# Fitting a minibinder to the helix and strand edge of a UBC domain

This site poses a mixed chemical problem: greasy methionines lie between an arginine-rich helix and an acidic strand and loop. It belongs to a UBC core domain-containing protein from Suessiales, and the design is a 72-residue minibinder.

Target sequence: MVSSSSSQGSRQASQVLMREMRSLMALQGGDGDSKALEIEMVEDSLYHWSVKFAASAPHSSGLAAVVMDVMFPDSYPMAPPFIRVVRPRFLLHTGHITIGGSVCMQLLTPSGWLPSVSLENVFVSIRSEMIEGGGRIDFANSSRDYSVAESKEAFKRVAQRYGWMNT

Starting binder: ERWRLVGFVDLPLDGNRPLSALIFESPDGRKLFYLVLVYNDDDDDDDDIYRFDFVRDLDTGSFRFVRVRKLV

Predicted structure:
């Protein structure tokens, strides 16, 4: 959306994203007293968030703070966001995190996405998958962030393996 | 630049649909902006979104209004 007024989808997506941010803040006490999630807007874009799962996040056994990058399509909520871990790196084959840091969940694919699902439920599901997948930090490489490029490549390979890339 | 979401305010300006303002702060705490949904009487469900920018006034320690602009 460059500044032309094909704005009904993008405008509506922006409203939905603002309401989702408000809901996320309200569920955490409204004024940030007890934060399980820290949200930052990246490059002044409602469509690009940095989300940190705080170290005090409930049910977070064996995981430290995890920084996620969340990129929303212009058609949100009709299409899923692309969600990836930025840091720390996970040991391979743990936590349902791909070799490139993308989140390997059917919910986050076109075939499995439900437009009515809240972002709170999405984030809770990601944490649950990390725990169920035995997620563990790769301490030897924990100072080296995942890149966007390796995340997208890994997600593409996983989606191909499960037949999720068909458009 | 990264902006931390630090809070929100619900503003019952029209009484029927409360408006919401999201509050964002720069990492150094010197800048702040609000994103505000504003009810549009003539439009069914398409609220307008405005951004209000503020900077910290070093003399008073309060935030001083800089500008407002309508986003989409």
């Amino acid at each position: 959306m460059v500044s032309s007024s094909s704005s009904q989808g993008s405008r509506q997506a922006s409203q939905v994203l603002m309401r989702e941010m408000r809901s996320l803040m309200a569920l955490q006490g409204g004024d940030g007293d007890s934060k399980a999630l820290e949200i930052e807007m990246v490059e002044d874009s409602l469509y690009h968030w940095s989300v940190k799962f705080a170290a005090s996040a409930p049910h977070s056994s064996g995981l430290a703070a995890v920084v996620m990058d969340v990129m929303f399509p212009d058609s949100y909520p009709m299409a899923p966001p692309f969600i990836r871990v930025v840091r720390p790196r996970f040991l391979l084959h743990t936590g349902h995190i791909t070799i490139g840091g993308s989140v390997c969940m059917q919910l986050l694919t076109p075939s499995g996405w439900l437009p009515s699902v809240s972002l709170e439920n999405v984030f809770v599901s990601i944490r649950s998958e990390m725990i169920e997948g035995g997620g563990r930090i790769d301490f030897a490489n924990s100072s080296r962030d995942y890149s966007v490029a390796e995340s997208k490549e890994a997600f593409k390979r996983v989606a191909q393996r499960y037949g999720w890339m068909n458009t | 630049e990264r902006w931390r979401l630090v809070g929100f305010v619900d503003l019952p300006l029209d009484g029927n649909r409360p408006l919401s303002a999201l509050i964002f702060e720069s990492p150094d705490g010197r800048k702040l902006f609000y994103l505000v949904l504003v009810y549009n009487d003539d439009d069914d469900d398409d609220d307008d979104i405005y951004r209000f920018d503020f900077v910290r006034d070093l003399d008073t320690g309060s935030f001083r209004f800089v500008r407002v602009r309508k986003l989409v």

All structures and binding effects here are predicted by computation, not measured in a laboratory. Each trial starts from the best design so far and is compared with it. Mutated residues are always the binder's, and the partners they touch are the target's.

## The central sheet

Trial 1 puts tryptophan in place of Phe33, which touches Met41, and methionine in place of Leu37, which lies against Gln15, Met18 and Arg19. With both applied, binding is presumably maintained, and neither is kept. Trp33 adds Asp44 while Met37 loses Met18, possibly an even exchange.

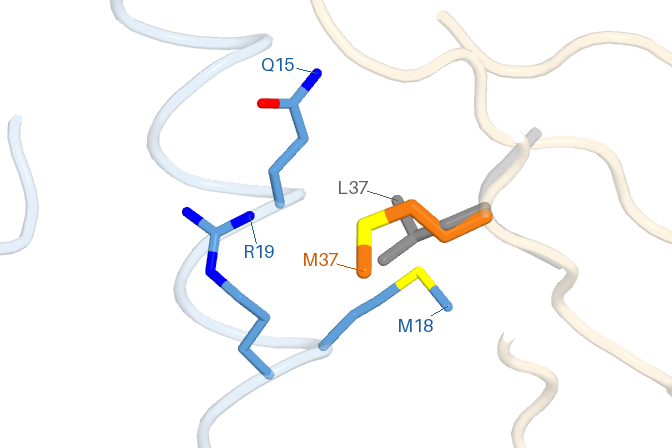
Methionine (new, orange) in place of Leu37 (old, gray), with target Gln15, Met18 and Arg19 (blue). These views use one predicted model apiece and draw its polar contacts as dashes; the description keeps to bonds found in a majority of the models.

Trial 2 tries leucine in place of Phe24, which covers Met21 and Met41, and arginine in place of Leu35, which meets Met18 and Leu46. The modelled complex seems far more loosely bound. No reliable arrangement emerges; burying a charge among methionines is a plausible cause, though neither mutation is isolated.

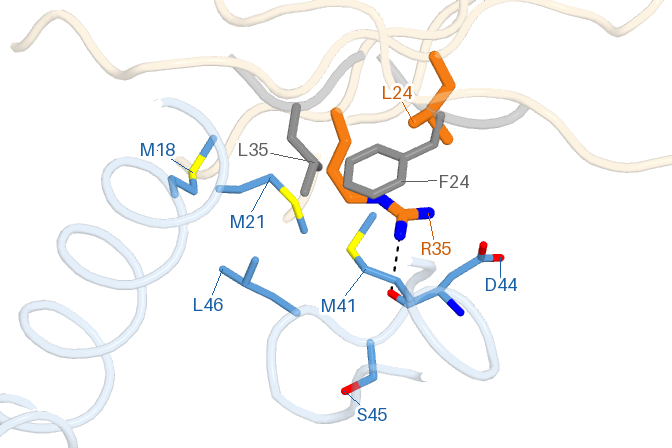
Arginine in place of Leu35 and leucine in place of Phe24, with target Met18, Met21, Met41 and Leu46.

## The binder's ends

Trial 3 puts alanine in place of Leu19, which has no steady partner, and phenylalanine in place of Val72, which touches Arg11. The short version: likely better binding, and both are carried forward. Ala19 still lacks a partner, while Phe72 spans Ser10 and Arg11. Broader coverage of the helix may explain this, but alanine could contribute indirectly.

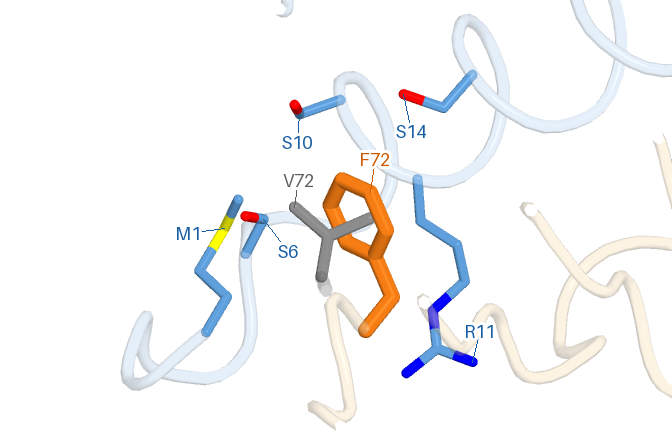
Phenylalanine in place of Val72, with target Ser10, Arg11 and Ser14.

Trial 4 tests tyrosine in place of Phe72, the ring over Ser10 and Arg11. The change seems to do nothing for predicted binding and is dropped. Tyrosine meets the same residues, suggesting that its hydroxyl adds little.

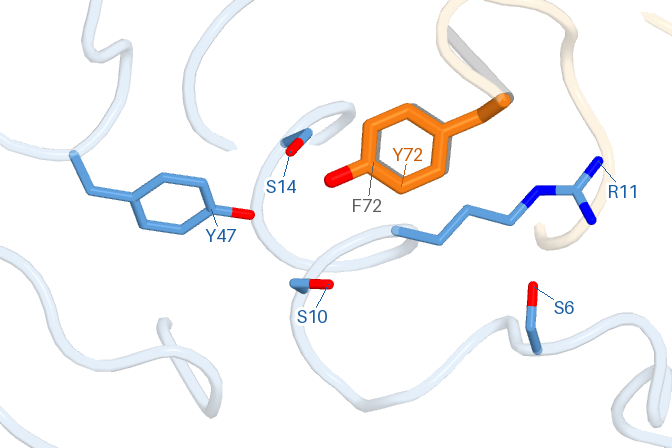
Tyrosine in place of Phe72, with target Ser10, Arg11 and Ser14.

Trial 5 puts methionine in place of Glu1, whose backbone hydrogen-bonds to that of Glu43. The binder is expected to grip about as tightly as the best design so far, so Glu1 stays. Met1 also holds Glu43 through its backbone, which probably makes the side chain secondary.

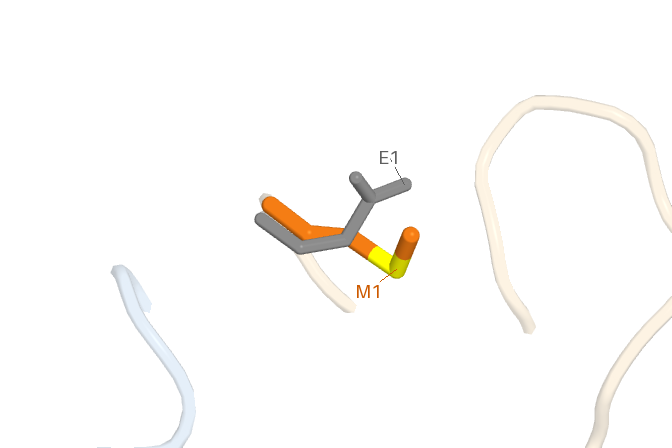
Methionine in place of Glu1, with no target residue near enough to draw.

## The strand edge and neighboring methionines

Trial 6 combines leucine in place of Glu1, phenylalanine in place of Trp3, arginine in place of Asp10 and leucine in place of Phe33. Beforehand, Glu1 pairs with Glu43, Trp3 hydrogen-bonds to Met41 and Asp44, Asp10 forms a salt bridge with Arg22, and Phe33 touches Met41. With these applied, binding is presumably reduced. Backbone pairing survives, but Phe3 cannot hydrogen-bond to Asp44, and Arg10 brings positive charge beside Arg22. Either could contribute.

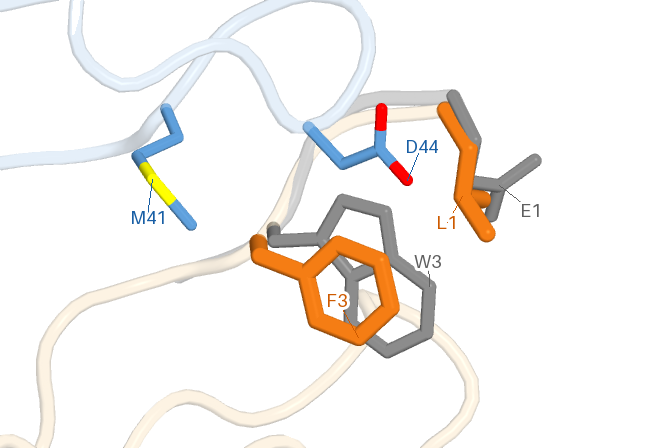
Phenylalanine in place of Trp3 and leucine in place of Glu1, with target Met41 and Asp44.

Trial 7 brings methionine in place of Trp3, tryptophan in place of Leu22, leucine in place of Phe24 and tyrosine in place of Arg51. Trp3 bonds to Met41 and Asp44, Leu22 sits among Met18, Met21 and Arg22, Phe24 covers Met21 and Met41, and Arg51 grazes Asp44. The modelled complex seems much more loosely bound. Trp22 and Tyr51 gain hydrogen bonds, but Met3 loses Asp44, Leu24 loses Met21, and binder Phe8 leaves Met25 and Ala26. The bulky Trp22 may wedge the surfaces apart.

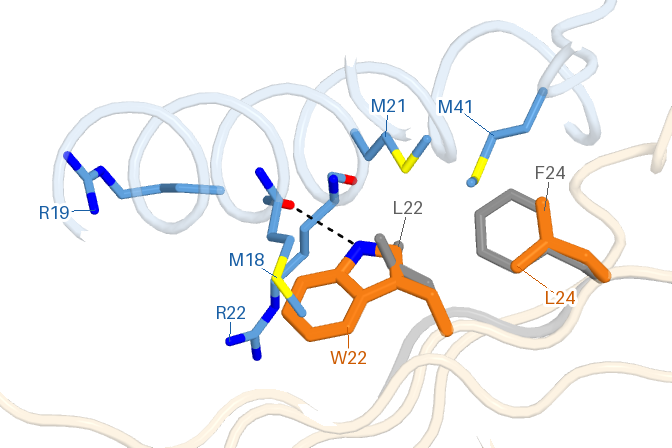
Tryptophan in place of Leu22 and leucine in place of Phe24, with target Met18, Met21, Arg22 and Met41.

## The start of the target helix

Trial 8 puts phenylalanine in place of Asp47, whose backbone hydrogen-bonds to Arg11 and Gln15. In short, binding is likely better, and the mutation is kept. Phe47 retains the backbone bond to Arg11 and rests against both residues. Binder Tyr39 gains a hydrogen bond to Gln15, while binder Asp48 loses its salt bridge with Arg11. The carbon stems of these polar target side chains apparently make a good seat for a ring.

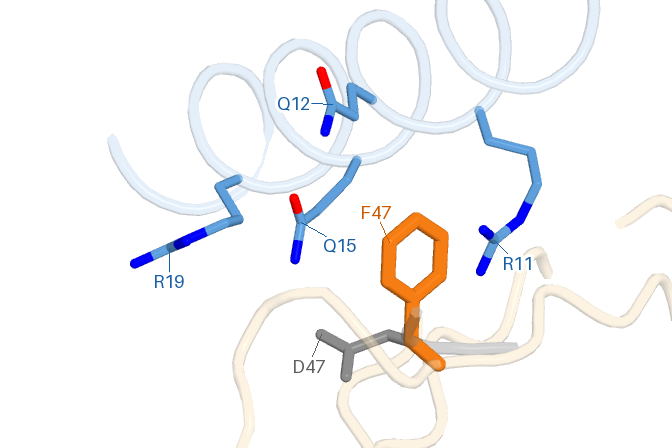
Phenylalanine in place of Asp47, with target Arg11, Gln12, Gln15 and Arg19.

## Across the binder's sheet

Trial 9 puts phenylalanine in place of Arg2, serine in place of Phe8, isoleucine in place of Leu35 and glutamine in place of Phe72. Arg2 engages Glu40 and Ser50; Phe8 covers Arg22, Met25 and Ala26; Leu35 touches Met18; and Phe72 spans Ser10, Arg11 and Ser14. The combination seems to hurt predicted binding badly. The binder cannot be placed reliably, perhaps because a salt bridge and both rings vanish together.

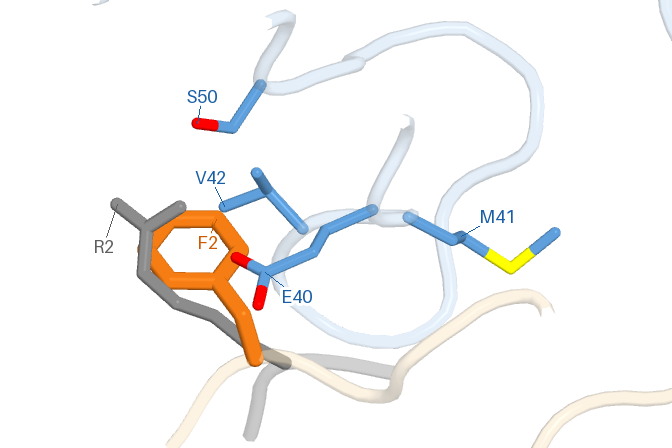
Phenylalanine in place of Arg2, overlaid on the earlier design's pose, with target Glu40, Val42 and Ser50.

Trial 10 tests lysine in place of Arg4, which leans on Glu40. The predicted grip is about as tight as before, so Arg4 stays. Lysine only brushes Ile39 and Glu40, but preserves the positive charge, which may suffice.

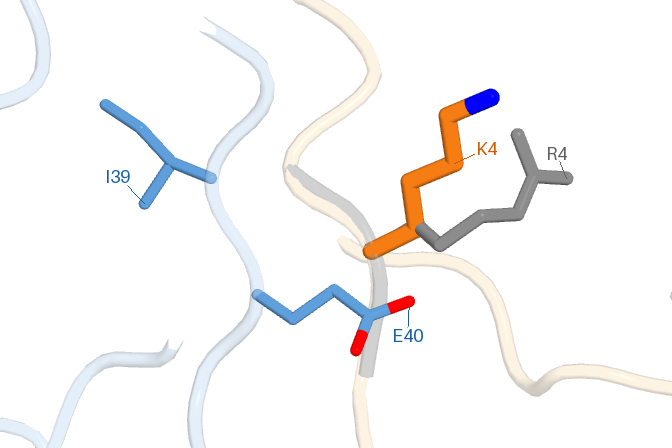
Lysine in place of Arg4, with target Ile39 and Glu40.

Trial 11 puts glutamate in place of Asp10, the partner of Arg22, and tyrosine in place of Phe24, over Met21 and Met41. With both applied, binding is presumably much reduced. Each keeps its partners, yet the strand edge frays: binder Arg2 loses its salt bridge, and binder Trp3 and Leu5 lose hydrogen bonds to Asp44 and Ile39, respectively. A hydroxyl crowded among methionines could shift the sheet, although glutamate may share responsibility.

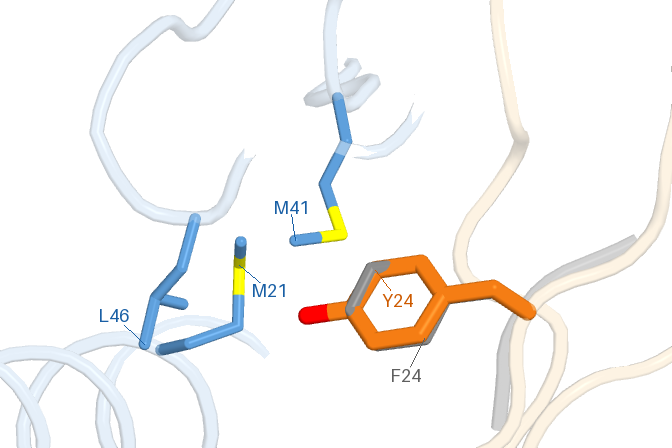
Tyrosine in place of Phe24, with target Met21, Met41 and Leu46.

Trial 12 tries methionine in place of Phe33, against Met41, and phenylalanine in place of Tyr39, which hydrogen-bonds to Gln15. The modelled complex seems just as tightly bound, and neither is kept. Phe39 now rests on Gln15. Met33 scarcely reaches Met41, but binder Trp3 and Leu35 close onto it, possibly compensating.

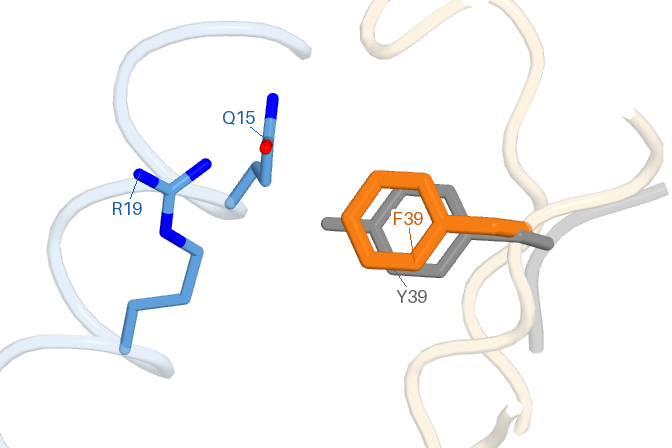
Phenylalanine in place of Tyr39, with target Gln15 and Arg19.

Trial 13 combines methionine in place of Glu1, lysine in place of Arg4, alanine in place of Pro18 and isoleucine in place of Ser20. Glu1 pairs with Glu43, Arg4 touches Glu40, Pro18 has no lasting contact, and Ser20 skims Met18 and Arg22. The short version: likely better binding, and all are carried forward. Ile20 settles against Arg22, while the others gain no partners. Since Met1 and Lys4 each changed little alone, the gain plausibly comes from the strand-friendly isoleucine, the removal of proline from a strand, or both.

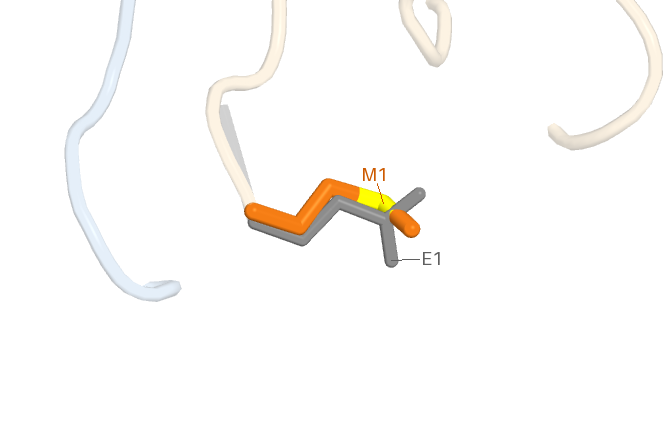
Methionine in place of Glu1, with no target residue within drawing distance.

## The methionine patch and its rim

Trial 14 puts histidine in place of Phe24, over Met21 and Met41, and glutamate in place of the binder's own Asp44, which grazes Gln15. The pair seems to hurt predicted binding severely. There is no dependable pose to inspect, but a polar ring in the greasy center is a likelier cause than a slightly longer acid in a loop.

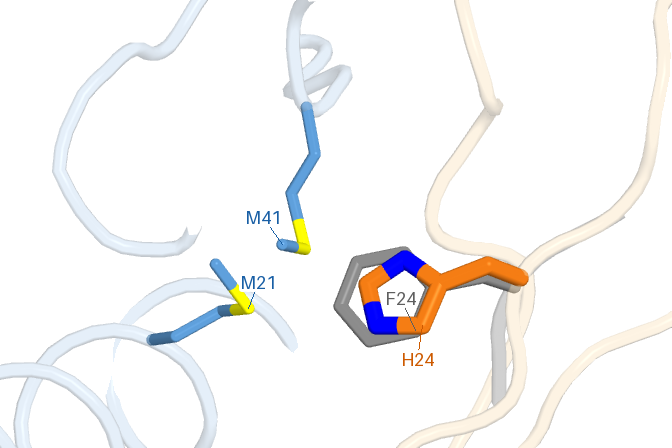
Histidine in place of Phe24, with target Met21 and Met41.

Trial 15 tests phenylalanine in place of Leu37, which touches Gln15 and Met18. The binder is expected to grip more loosely than the best design so far. Phe37 adds Arg19, but binder Tyr39 loses its hydrogen bonds to Gln15 and Arg19. The rigid ring may be too bulky here, though the contacts alone do not establish the cause.

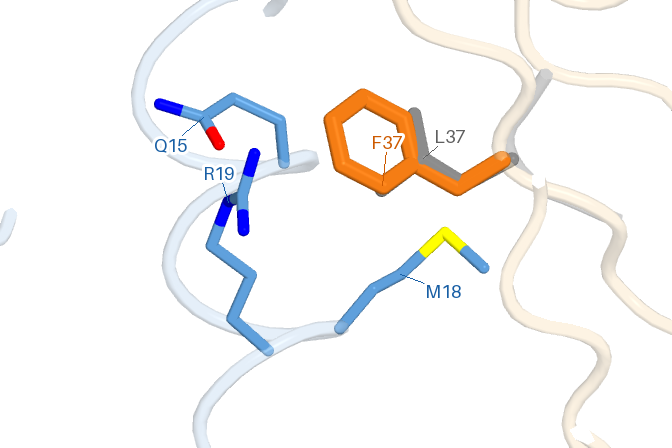
Phenylalanine in place of Leu37, with target Gln15, Met18 and Arg19.

Trial 16 puts glutamine in place of Leu35, beside Met18. With this applied, binding is presumably maintained, and leucine stays. Glutamine still touches Met18, suggesting that an uncharged side chain of similar size can serve.

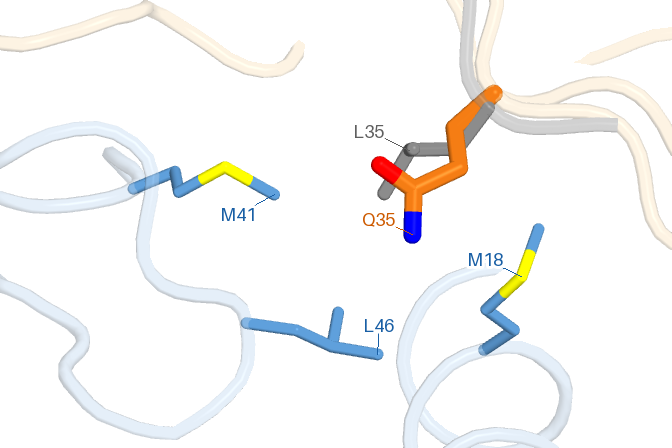
Glutamine in place of Leu35, with target Met18, Met41 and Leu46.

Trial 17 tries tyrosine in place of Trp3, which pairs with the Met41 backbone and both touches and hydrogen-bonds to Asp44. The modelled complex seems just as tightly bound, so Trp3 stays. Tyr3 keeps only the backbone pairing, binder Tyr39 loses its hydrogen bonds, and binder Lys4 gains a salt bridge with Glu38. The lost bonds may be minor or compensated.

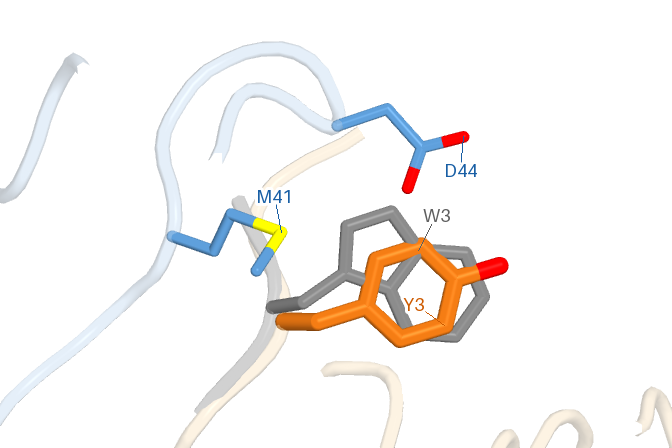
Tyrosine in place of Trp3, with target Met41 and Asp44.

Trial 18 puts arginine in place of Trp3, the partner of Met41 and Asp44, and leucine in place of Phe24, over Met21 and Met41. In short, likely no change in binding, and neither is kept. Arg3 forms a salt bridge with Asp44, while Leu24 touches only Met41. Leucine thus appears tolerable here, although the new charge pair may mask a cost.

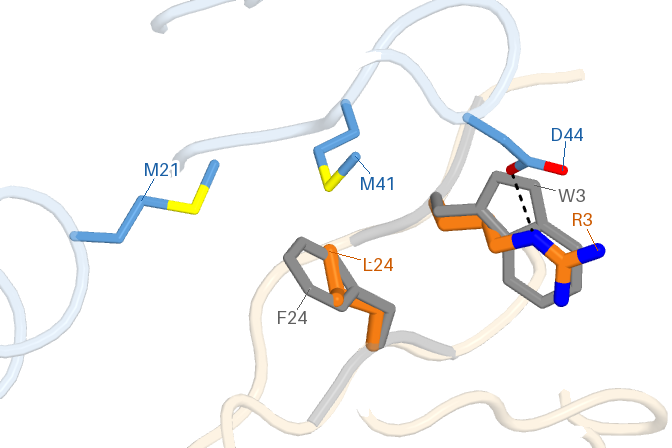
Arginine in place of Trp3 and leucine in place of Phe24, with target Met21, Met41 and Asp44.

## The whole interface

The overall best design comes from trial 13 and is predicted to bind far better than the start. It carries Met1, Lys4, Ala18, Ala19, Ile20, Phe47 and Phe72.

Final binder: MRWKLVGFVDLPLDGNRAAIALIFESPDGRKLFYLVLVYNDDDDDDFDIYRFDFVRDLDTGSFRFVRVRKLF

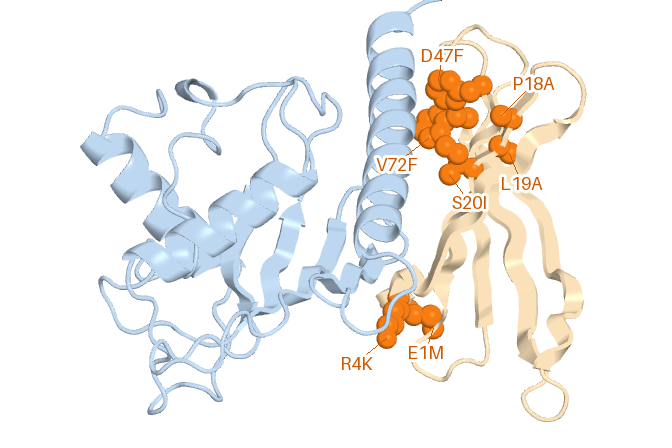
The final complex, with the target pale blue, the binder pale orange and side chains that differ from the start as orange spheres.

The predictions favor a nonpolar center, with binder Leu5, Phe8, Leu22, Phe24, Phe33, Leu35 and Leu37 covering target Met18, Met21, Met25 and Met41. Binder positions 1, 3 and 5 hold the target's strand edge and loop through their backbones, and positions 1 and 3 accept varied side chains. Along the helix, the favored designs lay hydrophobic groups against arginines: binder Phe47 and Phe72 on target Arg11, and binder Ile20 on target Arg22. They also keep opposite charges paired, binder Arg2 with target Glu40 and binder Asp10 with target Arg22.

In the binder, the predictions disfavor phenylalanine at 37. Less certainly, because these mutations came in combinations, they argue against polar rings at 24, tryptophan at 22, arginine at 10 or 35, and removing the rings at 8 and 72.